# Mutations in a minibinder against a Chloroflexota response regulator

The target was a response regulator transcription factor from Chloroflexota, possibly a single domain of it. Its site was a largely hydrophobic helical surface, bordered by arginine and by acidic loop residues.

Target sequence: MLRILLADDHALVRRGLEMVLRLEPDFELVGSVANGADAIRLARECRPDLAVLDLKMPRVDGIAATREIKRISPQTRIILLTGIDAGSEIAHAVEAGADGYVLKEVEPQELIHAIRTIAAGEAYLQPAVTKQLLTQLRGAGAPHPAPPHTAAAPPPPLTPREMEILQLMATSATNREIAEQLVISEETVRKHTKNILAKLDQPNRTQAVLYALRQGLIQLT

Starting binder, 67 residues: SESKELRKLKKKLKRYEASDDPLNKEFAELARDAIKYFEEKGENLDDNPNEYQEAFLKEFDERKKKQ

Backbone model:
Amino acid sequence: MLRILLADDHALVRRGLEMVLRLEPDFELVGSVANGADAIRLARECRPDLAVLDLKMPRVDGIAATREIKRISPQTRIILLTGIDAGSEIAHAVEAGADGYVLKEVEPQELIHAIRTIAAGEAYLQPAVTKQLLTQLRGAGAPHPAPPHTAAAPPPPLTPREMEILQLMATSATNREIAEQLVISEETVRKHTKNILAKLDQPNRTQAVLYALRQGLIQLT
Amino acid sequence: SESKELRKLKKKLKRYEASDDPLNKEFAELARDAIKYFEEKGENLDDNPNEYQEAFLKEFDERKKKQ
Repeated sequence: MLRILLADDHALVRRGLEMVLRLEPDFELVGSVANGADAIRLARECRPDLAVLDLKMPRVDGIAATREIKRISPQTRIILLTGIDAGSEIAHAVEAGADGYVLKEVEPQELIHAIRTIAAGEAYLQPAVTKQLLTQLRGAGAPHPAPPHTAAAPPPPLTPREMEILQLMATSATNREIAEQLVISEETVRKHTKNILAKLDQPNRTQAVLYALRQGLIQLT
Repeated sequence: SESKELRKLKKKLKRYEASDDPLNKEFAELARDAIKYFEEKGENLDDNPNEYQEAFLKEFDERKKKQ
């Protein structure tokens, strides 16, 4: 049973999403709220497995809610719903460290697929959203040097195999698809993924892919 | 002129009606009723979108109970 918190200040969008989520037999909607402050409160109380948050909400927006929920409930995975008109706000959403980014205009079945993918610890990257993210991040100007974790020594570079896996993650390939393409086990893919996240100092696969695209380590195809 | 929120809702309705998915049919019903309600009220949804939508949903839910 996947426990889900929903936050969106647009009442009709929120109602529609509730309908989608309630029809899935393995989903439990533990809260449905209209603002970020209530989302944070319920995340603290309920400790959901996953939160679906609208990016734009009054007072406490989805970015601020993401940061606070990650602090108080680190196990909660977060999907940010973004609109086509997000503009420069989407760059700030990446910095908040969400586990996935989905257009609000997506078909209901695609949202369900995104929820299942993110809950499984895999990356979900819609091409339109990813292109928007890269355009805003690269157009923002000055490169931000990636700091080492906290040590004086830099982290080891990615191996050629790790680079291949990272490139495939950017195509939204599942662990099974990556394993099939590289002719290795799914267990081996998961092991390499863990090493990639550690080497890049990224909290999840989505953030690792976005970081790698920003740094030019991989290319969006 | 038509509010931004009402335009968004009408655009979504067209997408829902074009789909064979049974869930999109339920979304289409909700969207049609919302559009009718907001057009009849004549209020600018952009001024207080959450408040107006909550009012619609309250009336929509009450009507569904009676059916």

All structures and binding changes described here were computed from predicted interfaces, not measured. Each trial was made on, and compared with, the best design up to that point, called the working design.

## Trial 1: F56M

Binder F56, in helix 3, rested against target L12. With F56M, predicted affinity declined from that of the starting design, and F56 was kept. The variant could not be placed reliably on the target, leaving the cause uncertain.

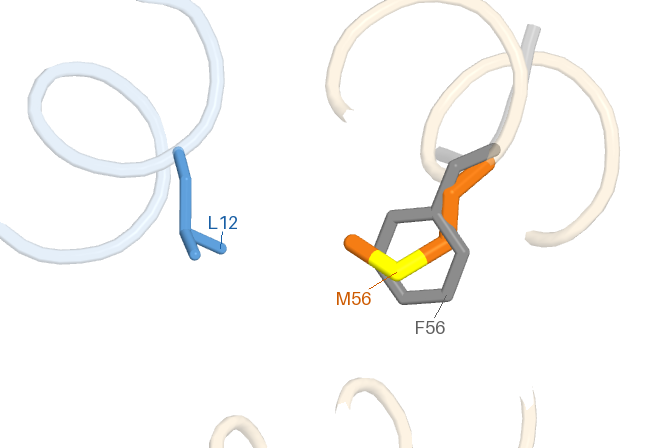
F56M beside target L12, with the old side chain gray, the new one orange and the target blue. These views use one predicted model apiece and draw its polar contacts as dashes; only those that persist from model to model count as bonds in the text.

## Trial 2: Q53S

Binder Q53, in helix 3, touched target L12 and hydrogen-bonded to the target backbone at A11 and L12. When Q53S was introduced, predicted binding improved, and the mutation was carried forward. Serine only grazed those residues. The lost bonds may have been worth less than the cost of fitting a long polar side chain there.

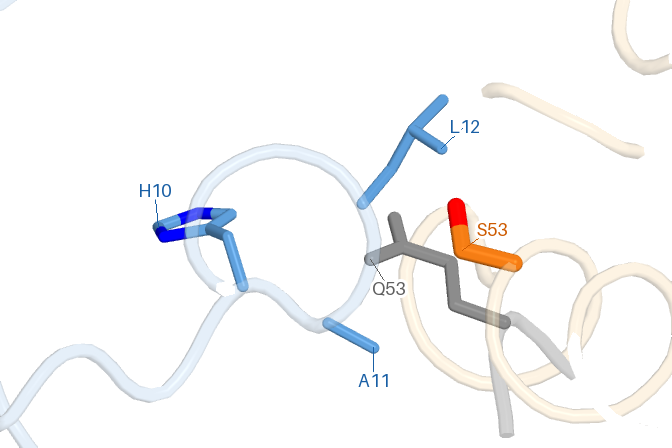
Q53S with target H10, A11 and L12.

## Trial 3: L23Y

Binder L23, in helix 2, lay against target V20 and L23. The complex bearing L23Y was predicted to be tighter, and the variant became the working design.

Tyrosine kept those contacts, reached target E24, P108, Q109 and I112, and hydrogen-bonded to E24. Its ring probably suited this broad hydrophobic patch, and its hydroxyl the acidic rim. Binder E26, L30 and A34 also gained contact with target L23, M19 and L12, respectively, while binder F27 lost target M19.

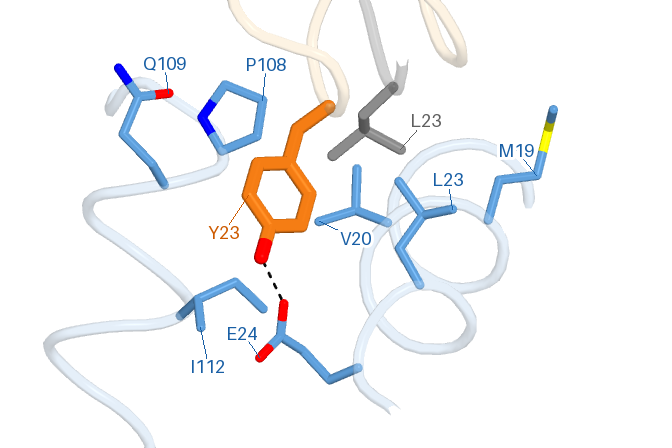
L23Y among target M19, V20, L23, E24, P108, Q109 and I112.

## Trial 4: F38P

Binder F38, in helix 2, only brushed target L12. After F38P, the binder was expected to bind far more loosely, and the mutation was dropped. No dependable complex emerged. Proline lacks a backbone amide hydrogen and may have disrupted the helix.

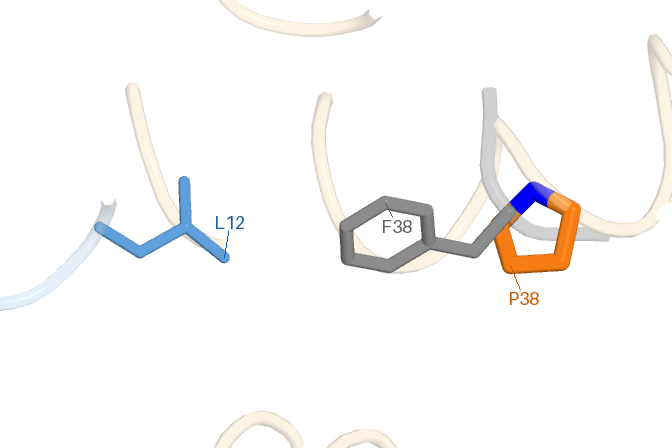
F38P near target L12.

## Trial 5: L9F

Binder L9, in helix 1, contacted target L12. Computed affinity fell with L9F, so leucine stayed. Phenylalanine still met target L12, but binder A34 no longer did, suggesting that the ring disturbed the neighboring packing.

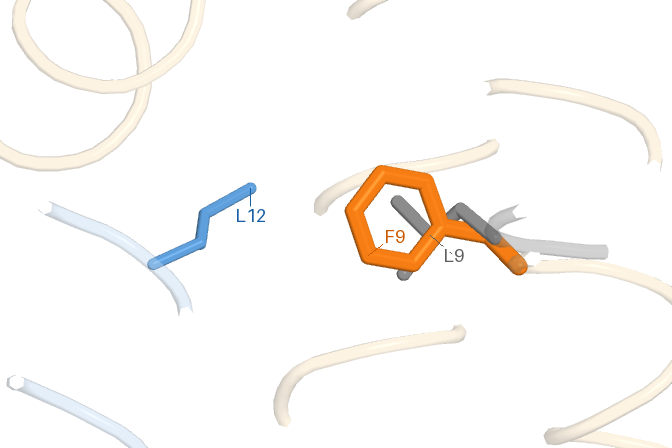
L9F beside target L12.

## Trial 6: F27N

Binder F27, in helix 2, covered target G16. Introducing F27N severely impaired predicted binding, and it was rejected. The variant had no reliable placement. Glycine leaves a shallow hollow on a helix, which a small polar amide would probably fill poorly.

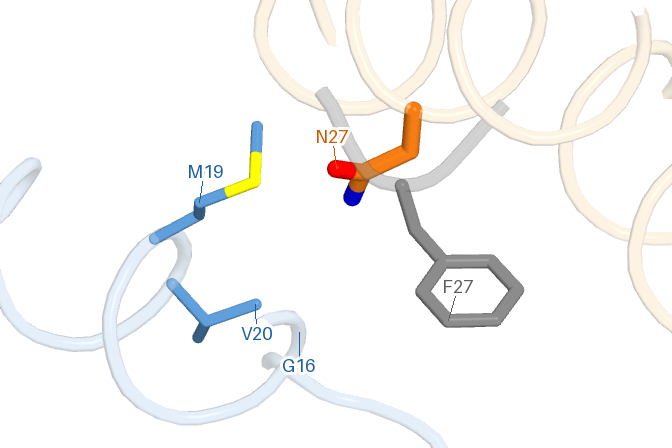
F27N laid onto the earlier design's pose, with target G16, M19 and V20.

## Trial 7: D21N+E26V

Binder loop residue D21 touched and hydrogen-bonded to target Q109, while binder E26, in helix 2, leaned on target L23. The modelled complex with D21N+E26V was tighter, and both mutations were kept.

Binder N21 scarcely reached target Q109, binder V26 met target M19 and L23, and binder F27 gained target L17. Valine plausibly suited this nonpolar surface, and shedding negative charge near an acidic rim may have helped, but neither mutation was tested alone.

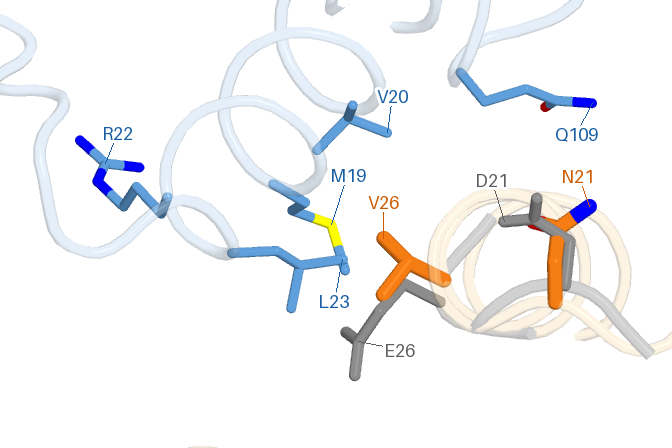
D21N+E26V with target M19, V20, R22, L23 and Q109.

## Trial 8: K12L+F27L

Binder K12, in helix 1, grazed target V13, and binder F27 contacted target G16, L17, V20 and P108. After K12L+F27L, the binder was predicted to bind more tightly, and both mutations entered the working design.

Binder L12 made no lasting target contact, while binder L27 retained target G16, V20 and P108. The contacts did not explain the gain or show which mutation supplied it.

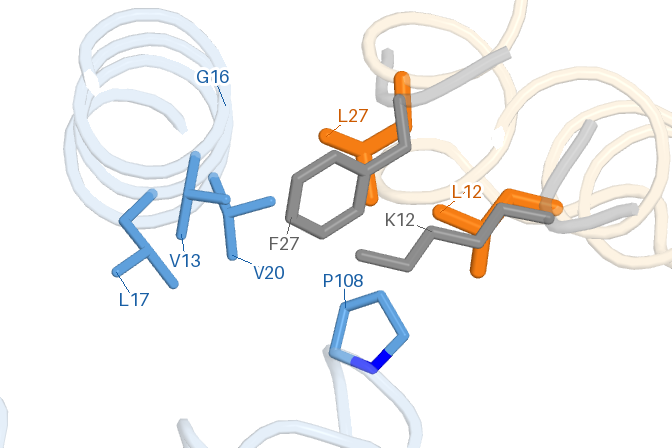
K12L+F27L with target V13, G16, L17, V20 and P108.

## Trial 9: L9F+F56I

Binder L9 and F56 both pressed against target L12. Predicted affinity with L9F+F56I stayed about level, and the pair was not adopted.

Both new residues touched target L12, as did binder Y52. Binder L30 lost target M19, and binder N50 lost its bonds to the target backbone at D9 and A11. The smaller isoleucine may have made room for the new ring, although the working design had also changed since L9F was tried alone.

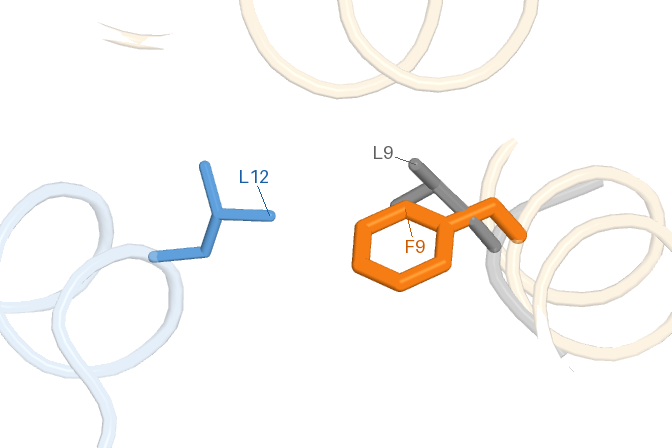
The L9F mutation of this pair, with target L12.

## Trial 10: L57A+D61E

In binder helix 3, L57 lay across target A11, L12 and R15, and D61 formed a salt bridge with target R15. When L57A+D61E was introduced, computed binding was greatly impaired, and both were discarded.

Binder A57 only skimmed target R15, whereas binder E61 lay against it and preserved the bridge. Lost leucine packing was the likelier cause, though the pair did not isolate it.

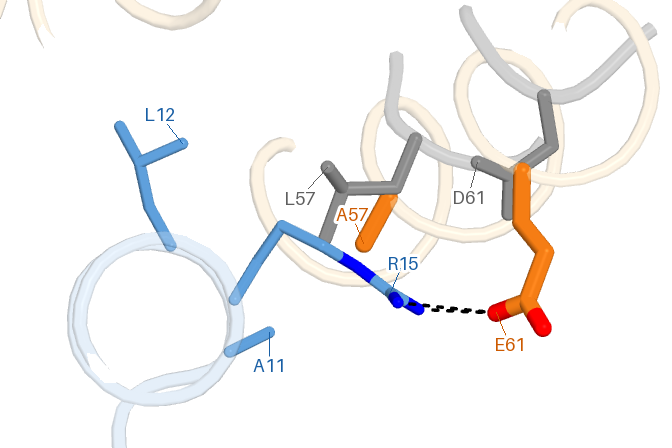
L57A+D61E with target A11, L12 and R15.

## Trial 11: Y23V+L27T

Binder Y23 spanned target V20, L23, E24, P108, Q109 and I112, and binder L27 covered target G16, V20 and P108. The complex bearing Y23V+L27T was predicted to be far looser, so the working design stood.

Valine kept only target V20, L23 and P108, and threonine only P108. Binder Y16 gained target P108, and binder N21 bonded to target Q109, but these apparently could not offset the reduced hydrophobic coverage.

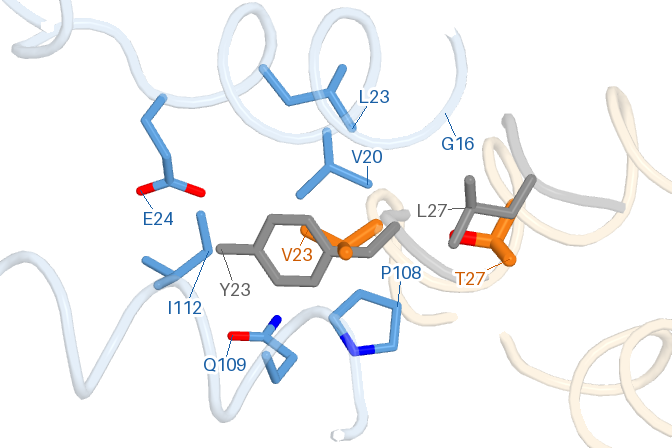
Y23V+L27T with target G16, V20, L23, E24, P108, Q109 and I112.

## Trial 12: L27D

Binder L27 sat over target G16, V20 and P108. After L27D, much weaker binding was expected, and leucine was retained. Aspartate touched only target G16, although binder Y16 picked up target P108. Burying a charge on this nonpolar surface was probably costly, consistent with the result for polar asparagine.

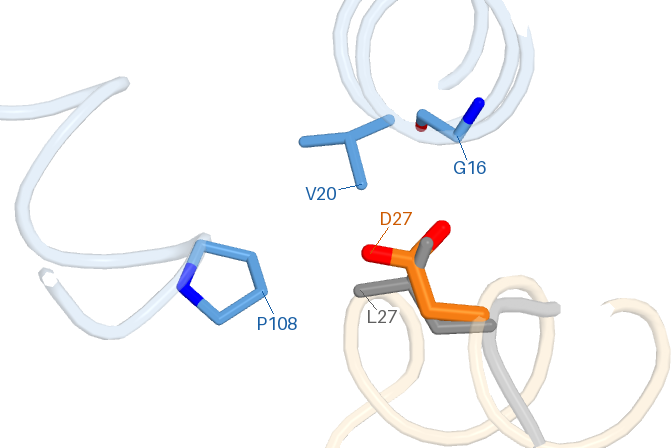
L27D with target G16, V20 and P108.

## Trial 13: N50Q

Binder N50, in helix 3, hydrogen-bonded to the target backbone at D9 and A11. Predicted affinity with N50Q was essentially unchanged, and asparagine stayed. Glutamine kept only the bond to target A11, suggesting that the bond to D9 contributed little.

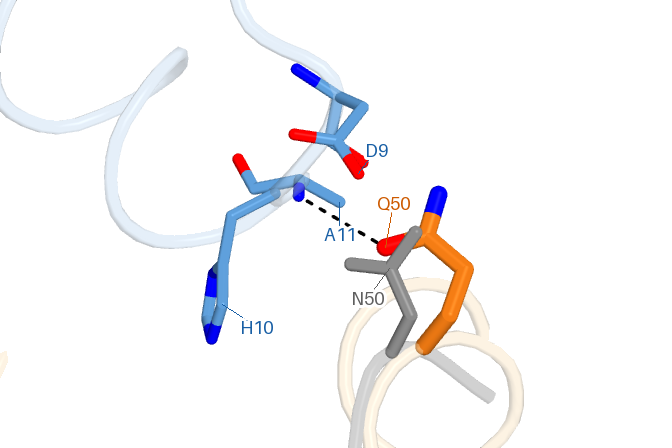
N50Q with target D9, H10 and A11.

## Trial 14: N24L+D61W

Binder N24, in helix 2, lightly touched target E107 and P108, while binder D61 paired with target R15. Introducing N24L+D61W impaired modelled binding, and neither was kept.

The new leucine met target P108, and tryptophan lay against target R15 and M19. Binder N21 gained a bond to target Q109, but binder L27 lost target P108. That loss or the missing salt bridge may have outweighed the added packing.

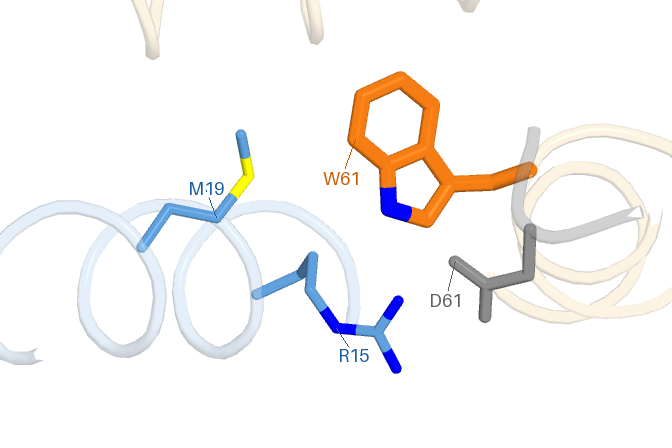
D61W with target R15 and M19.

## Trial 15: L57E

Binder L57 contacted target A11, L12 and R15. The computed complex with L57E was far looser, and the mutation was rejected.

Glutamate formed salt bridges with target R14 and R15 and still lay along R15, but it gave up target A11 and L12 and approached the like-charged target E18. The ion pairs apparently could not repay the lost hydrophobic contact and likely repulsion.

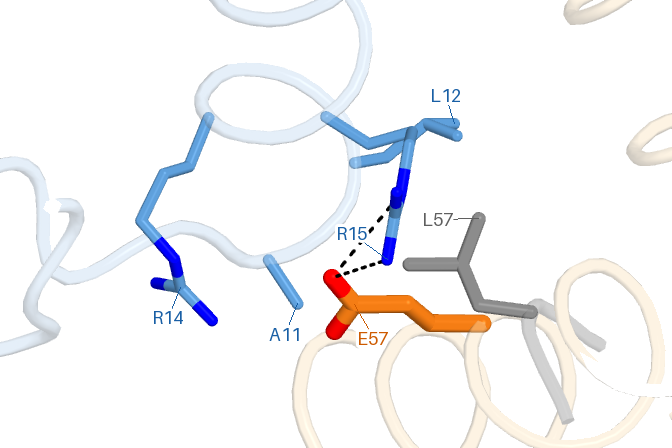
L57E with target A11, L12, R14 and R15.

## Trial 16: Y23L+D61N

Binder Y23 covered the patch around target V20 and bonded to target E24, while binder D61 bridged to target R15. After Y23L+D61N, the binder was predicted to bind far more weakly, and both were dropped. No trustworthy arrangement was obtained. The pair reversed the favorable L23Y mutation and removed the charge needed for the salt bridge, so both may have contributed.

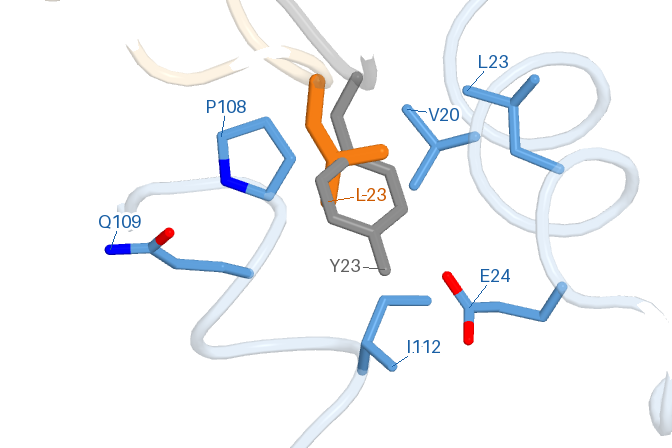
Y23L with target V20, L23, E24, P108, Q109 and I112.

## Trial 17: Y23I

Binder Y23 reached beyond target V20, L23 and P108 to target E24, Q109 and I112. Predicted affinity declined with Y23I, and tyrosine remained. Isoleucine held only the nearer group and lost the hydrogen bond to target E24, although binder N21 bonded to target Q109. Hydrophobicity alone seemed unable to replace tyrosine's reach and hydroxyl.

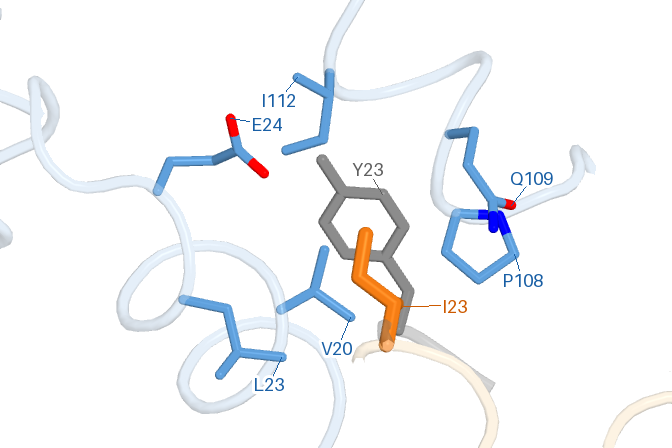
Y23I with target V20, L23, E24, P108, Q109 and I112.

## The final design and the target's preferences

The best design came from trial 8 and carried K12L+D21N+L23Y+E26V+F27L+Q53S. Its predicted binding was far better than that of the start, and its interface was modelled with confidence.

Final sequence: SESKELRKLKKLLKRYEASDNPYNKVLAELARDAIKYFEEKGENLDDNPNEYSEAFLKEFDERKKKQ

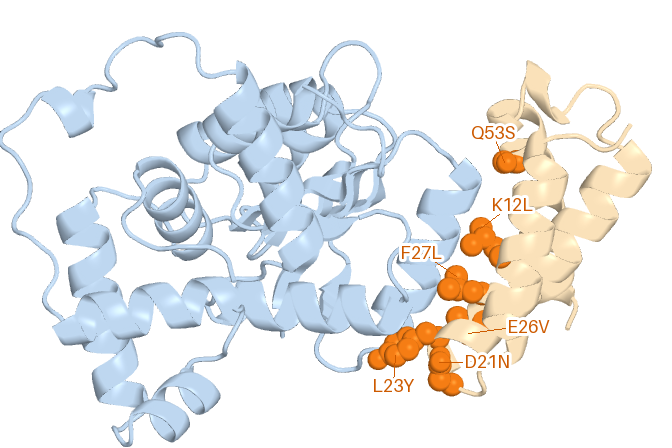
The final complex, with the target pale blue, the binder pale orange and side chains that differ from the start as orange spheres.

The predictions favored a hydrophobic binder face with polar contacts at its edges. On binder helix 2, they preferred tyrosine at 23, spanning target V20 and P108 and bonding to target E24, and a sizeable nonpolar residue at 27 over target G16. Binder V26 and L30 extended this face across target M19.

On binder helix 3, they favored leucine at 57 against target A11, L12 and R15, and serine over glutamine at 53. An acidic residue at 61 appeared useful opposite target R15, though it was varied only in paired mutations. Binder L9, A34, F38 and F56 enclosed target L12, and binder position 50 accepted either asparagine or glutamine.

The predictions disfavored aliphatic residues at binder position 23, small polar or charged residues at 27, glutamate and probably alanine at 57, proline at 38, and L9F or F56M alone. New salt bridges were no substitute for covering the target's hydrophobic surface.